# Nanobody design against a PucR helix-turn-helix protein

The nanobody covers a mostly helical patch on its target, a PucR C-terminal helix-turn-helix domain-containing protein from Actinomycetes. The patch mixes aromatic and aliphatic side chains with charges of both signs. All structures and binding effects here are model predictions, and experiments might show something different.

Target sequence: MLDVATQFNDVGIFDLNDLGLRVAMAGEPELGTLLVQRYLAPVNVQGDFGTELITTLREYFVAERQIARAARKLGIHPNSMRYRLHRFEEIVDVSLEDPKVLTELWWALEYAYVHQNDVRIAVE

Starting nanobody sequence: EVQLVESGGGLVQAGGSLRLSCAASGFTVSKKHMYWYRQAPGKEREWVAAIYKDGSTGYADSVKGRFTISRDNSKNTVYLQMNSLKPEDTAVYYCNVLLKDSSGNRRDYWGQGTQVTVSS

In silico complex, binder last:
Amino acid sequence: MLDVATQFNDVGIFDLNDLGLRVAMAGEPELGTLLVQRYLAPVNVQGDFGTELITTLREYFVAERQIARAARKLGIHPNSMRYRLHRFEEIVDVSLEDPKVLTELWWALEYAYVHQNDVRIAVE
Amino acid sequence: EVQLVESGGGLVQAGGSLRLSCAASGFTVSKKHMYWYRQAPGKEREWVAAIYKDGSTGYADSVKGRFTISRDNSKNTVYLQMNSLKPEDTAVYYCNVLLKDSSGNRRDYWGQGTQVTVSS
Repeated sequence: MLDVATQFNDVGIFDLNDLGLRVAMAGEPELGTLLVQRYLAPVNVQGDFGTELITTLREYFVAERQIARAARKLGIHPNSMRYRLHRFEEIVDVSLEDPKVLTELWWALEYAYVHQNDVRIAVE
Repeated sequence: EVQLVESGGGLVQAGGSLRLSCAASGFTVSKKHMYWYRQAPGKEREWVAAIYKDGSTGYADSVKGRFTISRDNSKNTVYLQMNSLKPEDTAVYYCNVLLKDSSGNRRDYWGQGTQVTVSS
């Protein structure tokens, strides 16, 4: 419990629901690795653009999937935001409207952030 | 066999217009997201415009309001209407689609590109 809380200390104030999911994540490294391979590895082969896509997806989740809010924080137009999200969907062959995809993608993003901070390295 | 063939580039004065065409074969343009990119000398290739399979469109900030992407499904062709051209628009313009190849791998397909040169 304490080691997991230290790993996710960047949230500042602990939410028991958020901490609970991250406890499960720390206990399931095989699942975390599989989800990173499924959702992030195909994007990682895009080089610098792939890194840009991963950053975009993180901000998308932080912005509660509100395109305009995420785009403003990234300093880009909402149309550029939509472009990036569509490219991600095409590369991974998924829909960001699918709740299962959103859940698994969030897990992959959090797992990669905690373990290596570089999704390119994490998927190799 | 997937092919994308761009045409319509050329030399134009600033403030002028050009219309680029991308003739596609081997797939149906209306069933895919289609993109225009450009690459200026010494710069990375950058996204310019998209037309999505649902018919909606998107544009990079640098071209919004001046460029219009469209398609003619009967000709299996995507267009880029470029108005109010600026010297900064000088680049090779590429058409792009992402498709599964015969092995099931997802692959970007690119045309040969068409040169657009805008003189001041």

Residues are numbered sequentially along each chain, with no antibody numbering scheme. At the start, the nanobody's framework rests on target His77, Asn79, Ser80 and Tyr83, while its CDR loops reach along Tyr83, His86, Arg87, Glu90, Ile91 and Asp93. Every change is in the nanobody, and each mutant is made from and compared with the incumbent, the best design so far.

1. Leu98Tyr + Asp108Ser. In CDR3, Leu98 packs against target Glu90 and Ile91, and Asp108 forms a salt bridge with target Arg87. Computed binding goes down sharply, and the starting design remains the incumbent. No reliable binding mode emerges. Serine cannot replace the charge facing Arg87, and tyrosine may be too bulky for the leucine's place, so either could be responsible.

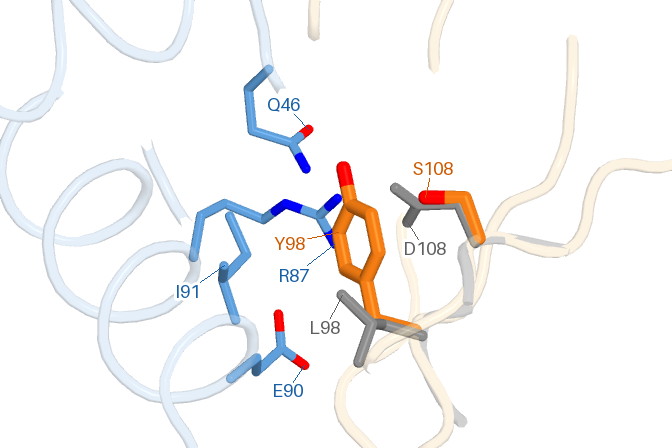
Leu98Tyr + Asp108Ser overlaid on the earlier pose near Arg87, Glu90 and Ile91, with old side chains gray, new ones orange and target residues blue. Here and below, any dashes link polar atoms that lie close in one sampled model; a bond that most other predictions lack is treated as absent in the text.

2. Ser56Thr. This CDR2 serine only grazes target Arg82. The mutant is expected to be a stronger binder and becomes the incumbent. Thr56 makes no lasting contact with the target, so the contacts do not explain the gain. Its branched side chain might steady the local backbone.

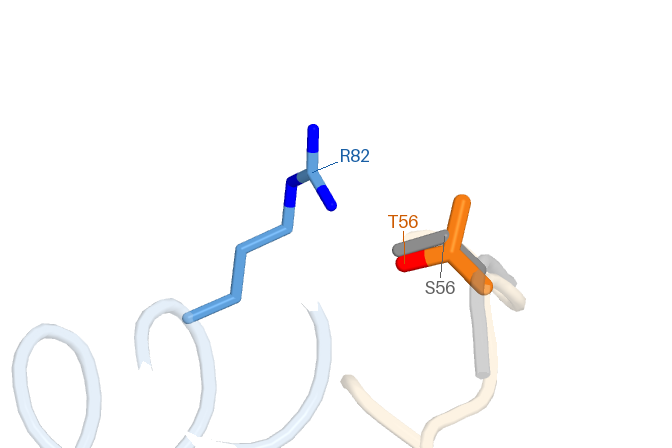
Ser56Thr beside target Arg82.

3. His33Ser + Tyr59Phe. His33 in CDR1 lies against target His86 and Glu90, while Tyr59 in CDR2 brushes target Asn79. Computed binding goes up, and both changes are carried forward. Ser33 hydrogen-bonds to Glu90, the backbone of Phe59 hydrogen-bonds to Asn79, and the nanobody's Leu98 gains packing against Ile91. A small hydroxyl plausibly suits the Glu90 carboxylate, though this mutant cannot apportion the credit.

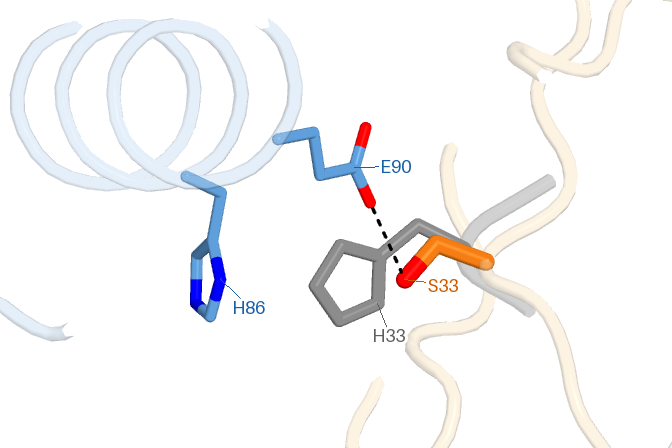
His33Ser with target His86 and Glu90.

4. Tyr35Met + Tyr52Arg. Tyr35 in CDR1 packs against target Tyr83, Arg87 and Glu90 and hydrogen-bonds to Glu90. Tyr52 in CDR2 rests on target His86. A much weaker binder is expected, so the incumbent stays. The mutant has no dependable placement on the target. Two flat rings give way to flexible chains, and the added positive charge may sit badly near target Arg82.

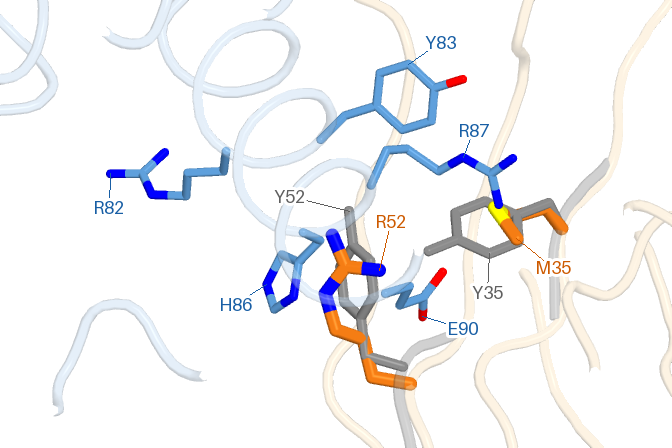
Tyr35Met + Tyr52Arg overlaid on the earlier pose, with target Arg82, Tyr83, His86, Arg87 and Glu90.

5. Phe59Tyr. The CDR2 phenylalanine hydrogen-bonds to target Asn79 through its backbone. Computed binding is essentially unchanged, and the incumbent keeps Phe59. Tyrosine makes the same backbone bond, so the ring hydroxyl appears to matter little. This points to Ser33 as the likelier source of the gain in mutant 3.

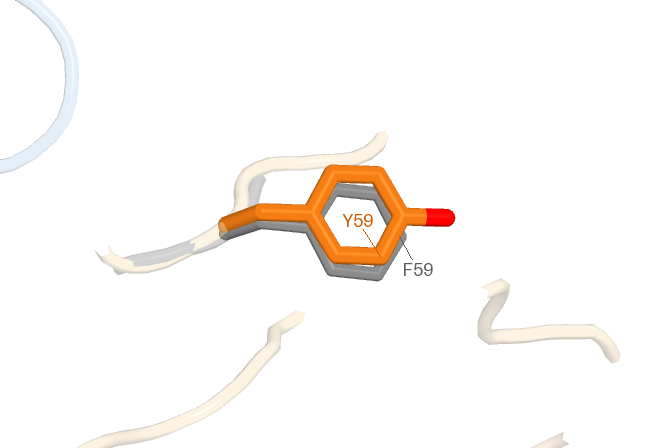
Phe59Tyr, with no target residue near enough to be drawn.

6. Tyr52Leu + Lys100Leu. Tyr52 packs against target His86, and Lys100 in CDR3 lies just within reach of target Asp93. Computed binding falls steeply, and neither change is kept. The prediction settles on no clear complex. Leucine lacks a flat face to offer His86, and removing the lysine may cost some attraction to Asp93.

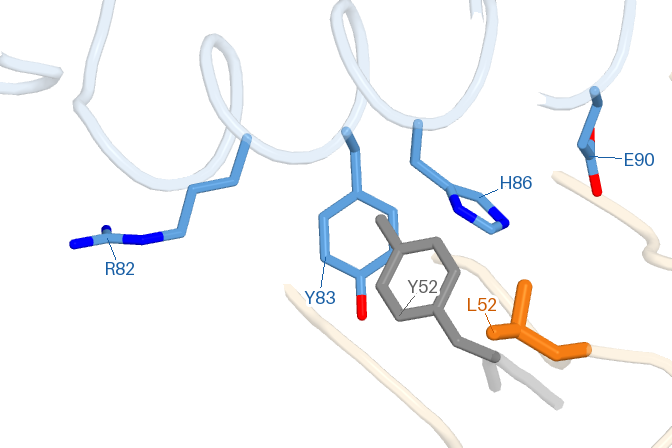
Tyr52Leu with target Arg82, Tyr83, His86 and Glu90.

7. Tyr52His + Asp108Tyr. The outgoing tyrosine lies on target His86, and the aspartate pairs with target Arg87. This mutant is expected to be a far weaker binder and is set aside. Its position on the target is uncertain. Histidine keeps a ring at 52, though a smaller and more polar one, while tyrosine at 108 replaces a charge with bulk. As in mutant 1, the lost salt bridge is a suspect.

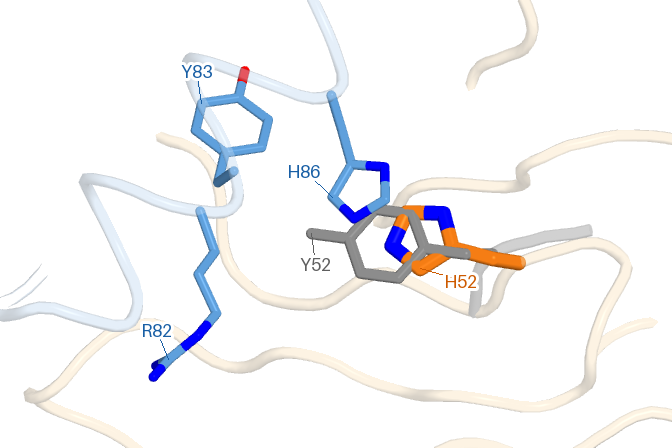
Tyr52His overlaid on the earlier pose, with target Arg82, Tyr83 and His86.

8. Tyr35Leu + Arg106Lys. Tyr35 contacts target Tyr83, Arg87 and Glu90. Arg106 in CDR3 hydrogen-bonds to the backbone of Glu90, packs against Ile91 and Asp93, and forms a salt bridge with Asp93. Computed binding goes down, and the incumbent holds. Leu35 still packs against Tyr83 and Arg87 but loses Glu90. Lys106 keeps the bond to the Glu90 backbone and the Ile91 contact but loses Asp93, and framework Trp47 leaves target Asn79. Arginine's broad guanidinium can probably serve several partners where lysine's amine cannot.

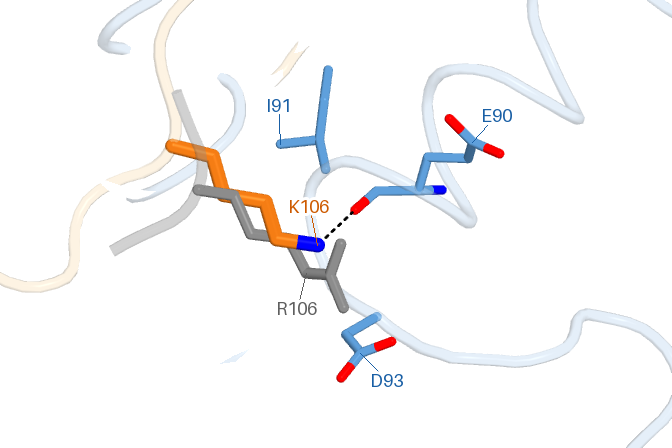
Arg106Lys with target Glu90, Ile91 and Asp93.

9. Tyr35Leu + Arg106Pro. Again the tyrosine spans target Tyr83, Arg87 and Glu90, and the arginine links the Glu90 backbone, Ile91 and Asp93. The expected result is a much weaker binder, which is not kept. Leu35 behaves as before, while Pro106 touches only Ile91. The nanobody's Lys53 picks up a salt bridge with Asp93, evidently too little to compensate. Only position 106 differs from mutant 8, so the larger drop likely reflects proline's lack of a charge or hydrogen-bond donor, or its constraint on the loop.

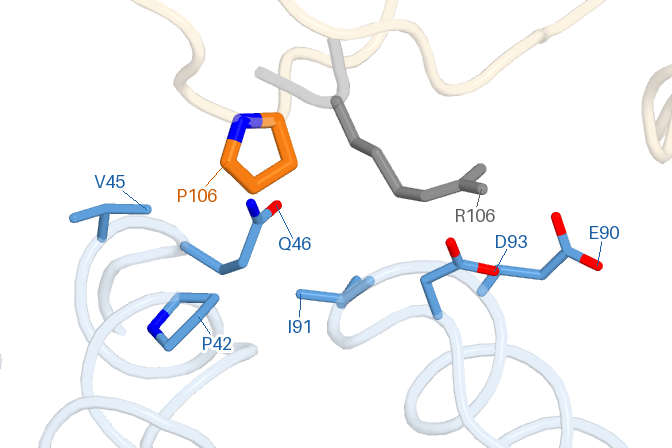
Arg106Pro with target Val45, Gln46, Glu90, Ile91 and Asp93.

10. Phe59Tyr + Asn96Pro. The backbone of Phe59 bonds to target Asn79, and Asn96, at the base of CDR3, has only a glancing contact with target Arg87. Computed binding goes up, making this the new incumbent. Tyr59 now just skims Asn79, and Pro96 has no persistent target contact. Elsewhere, Trp47 gains packing on target Ser80, Asn105 meets Val45, and the backbone of Arg106 bonds to Gln46. Asp61 loses a hydrogen bond to target His77, and Leu98 loses Ile91. Since Phe59Tyr alone is neutral, proline is the likely cause, perhaps by setting the course of CDR3.

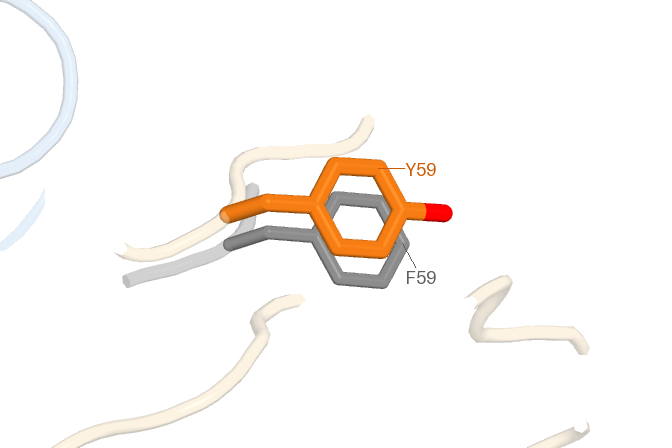
Phe59Tyr, shown without target residues because none lies close enough.

11. Leu98Ala + Asp108Gln. Leu98 now packs against target Glu90, and Asp108 still pairs with target Arg87. Computed binding drops heavily, leaving the incumbent in place. No trustworthy complex is predicted. Alanine probably leaves a gap beside Glu90, and glutamine, although polar, offers Arg87 no opposite charge.

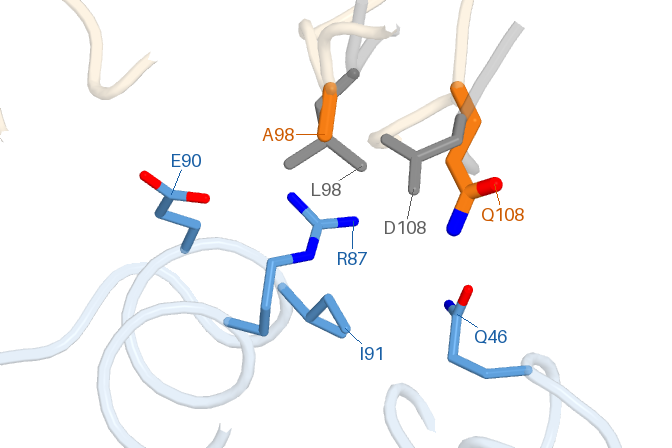
Leu98Ala + Asp108Gln overlaid on the earlier pose, with target Gln46, Arg87, Glu90 and Ile91.

12. Ser33His + Leu98Arg. Both outgoing residues meet target Glu90, the serine by a hydrogen bond and the leucine by packing. The mutant is expected to be a far weaker binder and is dropped. It finds no well-defined fit. Earlier designs accommodate His33, which casts more suspicion on Arg98. Arginine could in principle pair with Glu90, but it also brings a long, like-charged chain toward target Arg87.

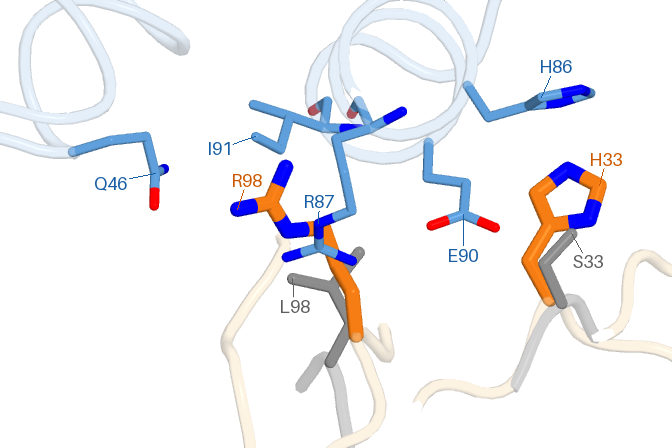
Ser33His + Leu98Arg overlaid on the earlier pose, with target His86, Arg87, Glu90 and Ile91.

13. Arg106Trp + Arg107Leu. In CDR3, Arg106 packs against target Ile91 and Asp93, forms the Asp93 salt bridge, and bonds to Gln46 through its own backbone. Arg107 hydrogen-bonds to the backbone of target Val45. Computed binding goes far down, and both arginines stay. The mutant cannot be placed with confidence. Hydrophobic replacements probably serve poorly where the partners include a carboxylate and polar backbone atoms.

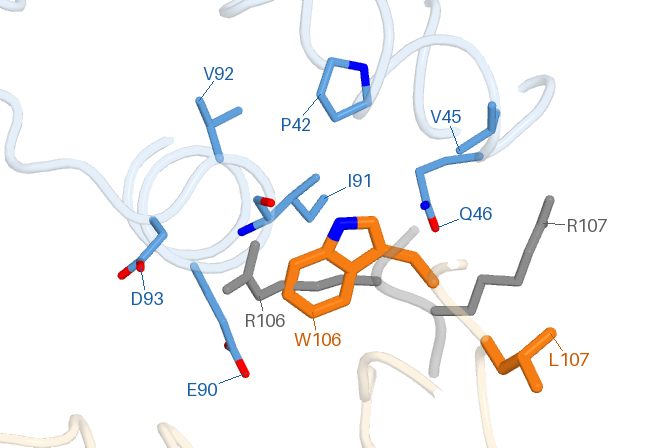
Arg106Trp + Arg107Leu with target Val45, Gln46, Glu90, Ile91 and Asp93.

14. Tyr35Ile + Asn105Tyr. Tyr35 sits against target Tyr83 and Arg87 and bonds to Glu90, while Asn105 in CDR3 packs against target Val45. A much weaker binder is expected, and the incumbent stands. The binding mode is unresolved. Like methionine and leucine, isoleucine lacks the ring and hydroxyl that likely make tyrosine fit at 35. The larger residue at 105 may also crowd Val45.

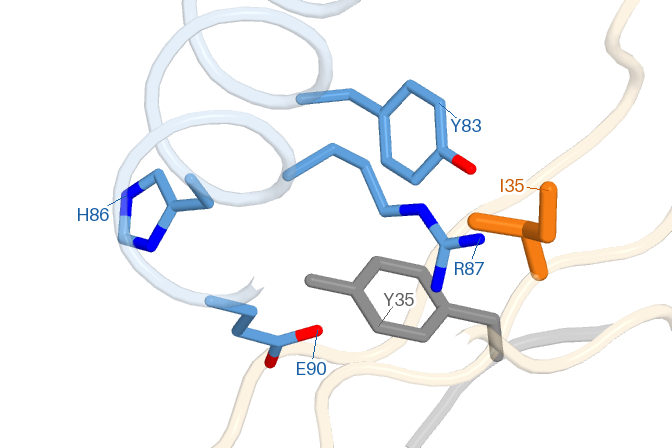
Tyr35Ile with target Tyr83, His86, Arg87 and Glu90.

15. Leu98Arg + Arg106Glu. Leu98 lies against target Glu90, and Arg106 engages target Gln46, Ile91 and Asp93. Computed binding declines sharply, so neither change goes forward. No convincing arrangement is found. Glutamate at 106 would face Asp93 with a like charge, and arginine at 98 again puts a charge where a compact nonpolar side chain had fitted.

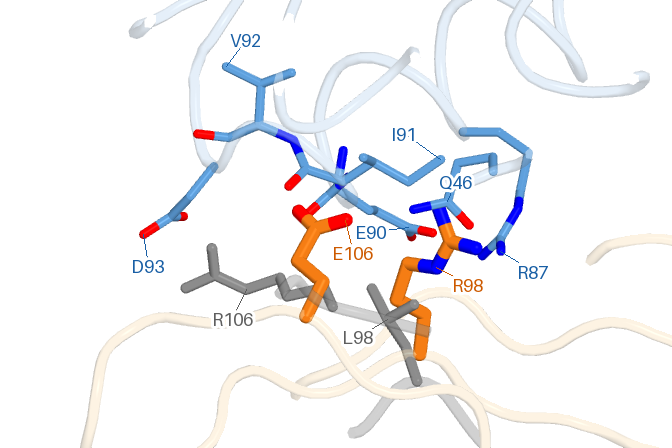
Leu98Arg + Arg106Glu overlaid on the earlier pose, with target Arg87, Glu90, Ile91 and Asp93.

16. Tyr35Lys + Tyr52Phe. The first tyrosine covers target Tyr83, Arg87 and Glu90, and the second lies on target His86. The mutant is expected to be a far weaker binder, and the incumbent is retained. Its docking is uncertain. Phenylalanine removes only a hydroxyl, whereas lysine removes a ring and places a positive charge beside Arg87, which seems the greater disruption.

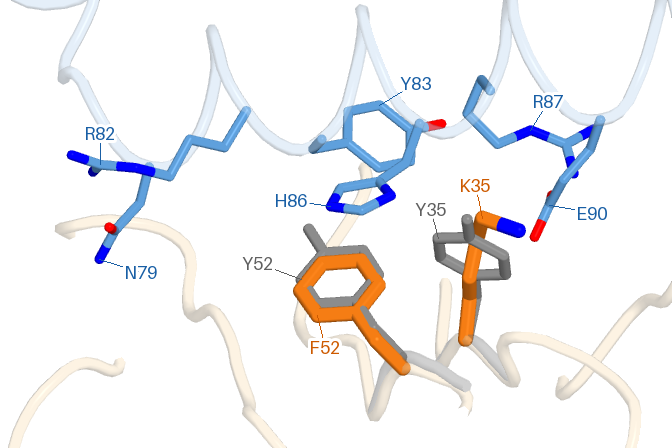
Tyr35Lys + Tyr52Phe overlaid on the earlier pose, with target Arg82, Tyr83, His86, Arg87 and Glu90.

17. Ser33Asn + Tyr52Phe. Ser33 hydrogen-bonds to target Glu90, and Tyr52 packs against target His86. Computed binding goes down by a wide margin, and the pair is discarded. Asn33 keeps the Glu90 bond, and Phe52 packs against Arg82 and Tyr83 as well as His86. The nanobody's Lys64 gains target His77, and Lys100 forms a salt bridge with Asp93. However, framework Tyr37, Trp47 and Asp61 lose their packing on Tyr83, Asn79 and His77 respectively. The nanobody may have shifted, gaining loop contacts at the framework's expense.

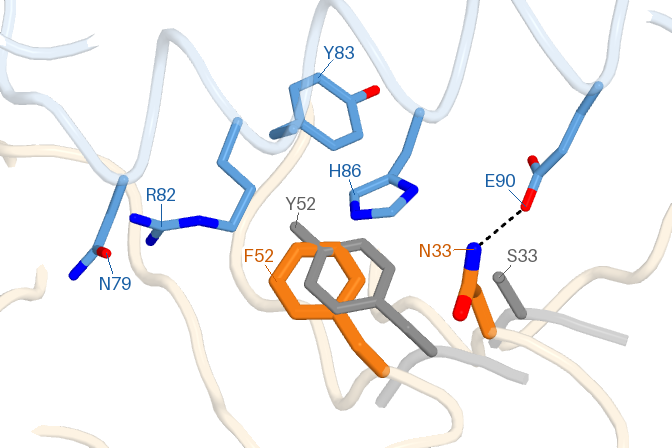
Ser33Asn + Tyr52Phe with target Asn79, Arg82, Tyr83, His86 and Glu90.

18. Ser33Thr + Leu98Arg. Ser33 bonds to target Glu90, and Leu98 packs against it. This mutant is expected to be a much weaker binder and is not adopted. It has no reliable placement. Threonine preserves the hydroxyl, so Arg98, shared with mutants 12 and 15, is the likelier culprit, though it is never tested alone.

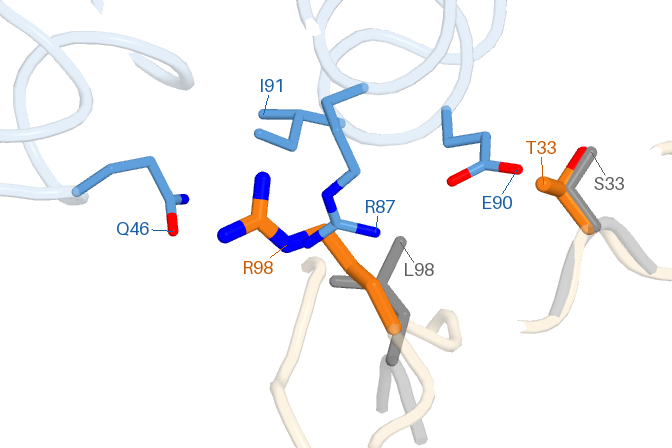
Ser33Thr + Leu98Arg overlaid on the earlier pose, with target Gln46, Arg87, Glu90 and Ile91.

The best design overall is mutant 10, which differs from the start by His33Ser + Ser56Thr + Asn96Pro, with position 59 back at tyrosine. It is expected to be a much stronger binder than the starting nanobody, and its interface is predicted with confidence.

Final nanobody sequence: EVQLVESGGGLVQAGGSLRLSCAASGFTVSKKSMYWYRQAPGKEREWVAAIYKDGTTGYADSVKGRFTISRDNSKNTVYLQMNSLKPEDTAVYYCPVLLKDSSGNRRDYWGQGTQVTVSS

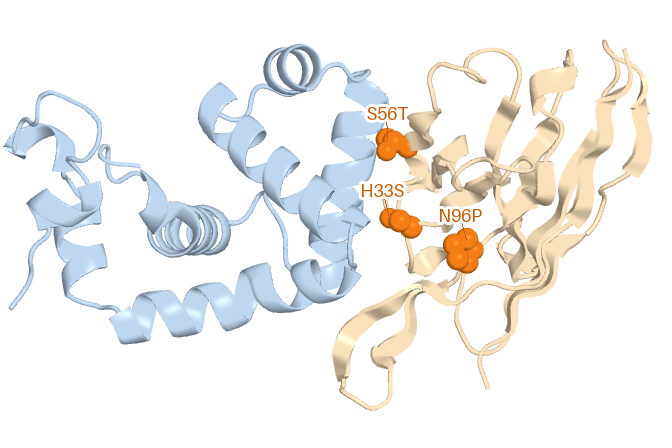
The final complex, with the target pale blue, the nanobody pale orange and side chains that differ from the start as orange spheres.

The predictions favor a binder that lays aromatic side chains along the target's helical face. Nanobody Tyr35 spans Tyr83, Arg87 and Glu90, Tyr52 covers His86, and framework Tyr37 and Trp47 meet Tyr83, with Trp47 extending to Asn79 and Ser80. Target Glu90 appears best served by the hydroxyls of Ser33 and Tyr35 and by a medium-sized nonpolar side chain, Leu98. The flanking charges favor opposite partners: Asp108 for target Arg87 and Arg106 for target Asp93. Nanobody Asn105 to Arg107 extend the interface to Val45 and Gln46. Thr56 and Pro96 are favored without steady target contacts, possibly for their effect on loop shape, and position 59 accepts either tyrosine or phenylalanine.

The predictions argue against replacing the tyrosines at 35 and 52, even with phenylalanine at 52, against shrinking, enlarging or charging Leu98, and against giving up Asp108 or Arg106, even for lysine at 106. All of these positions are changed only in pairs, so each warning rests on a recurring pattern and their individual contributions remain uncertain.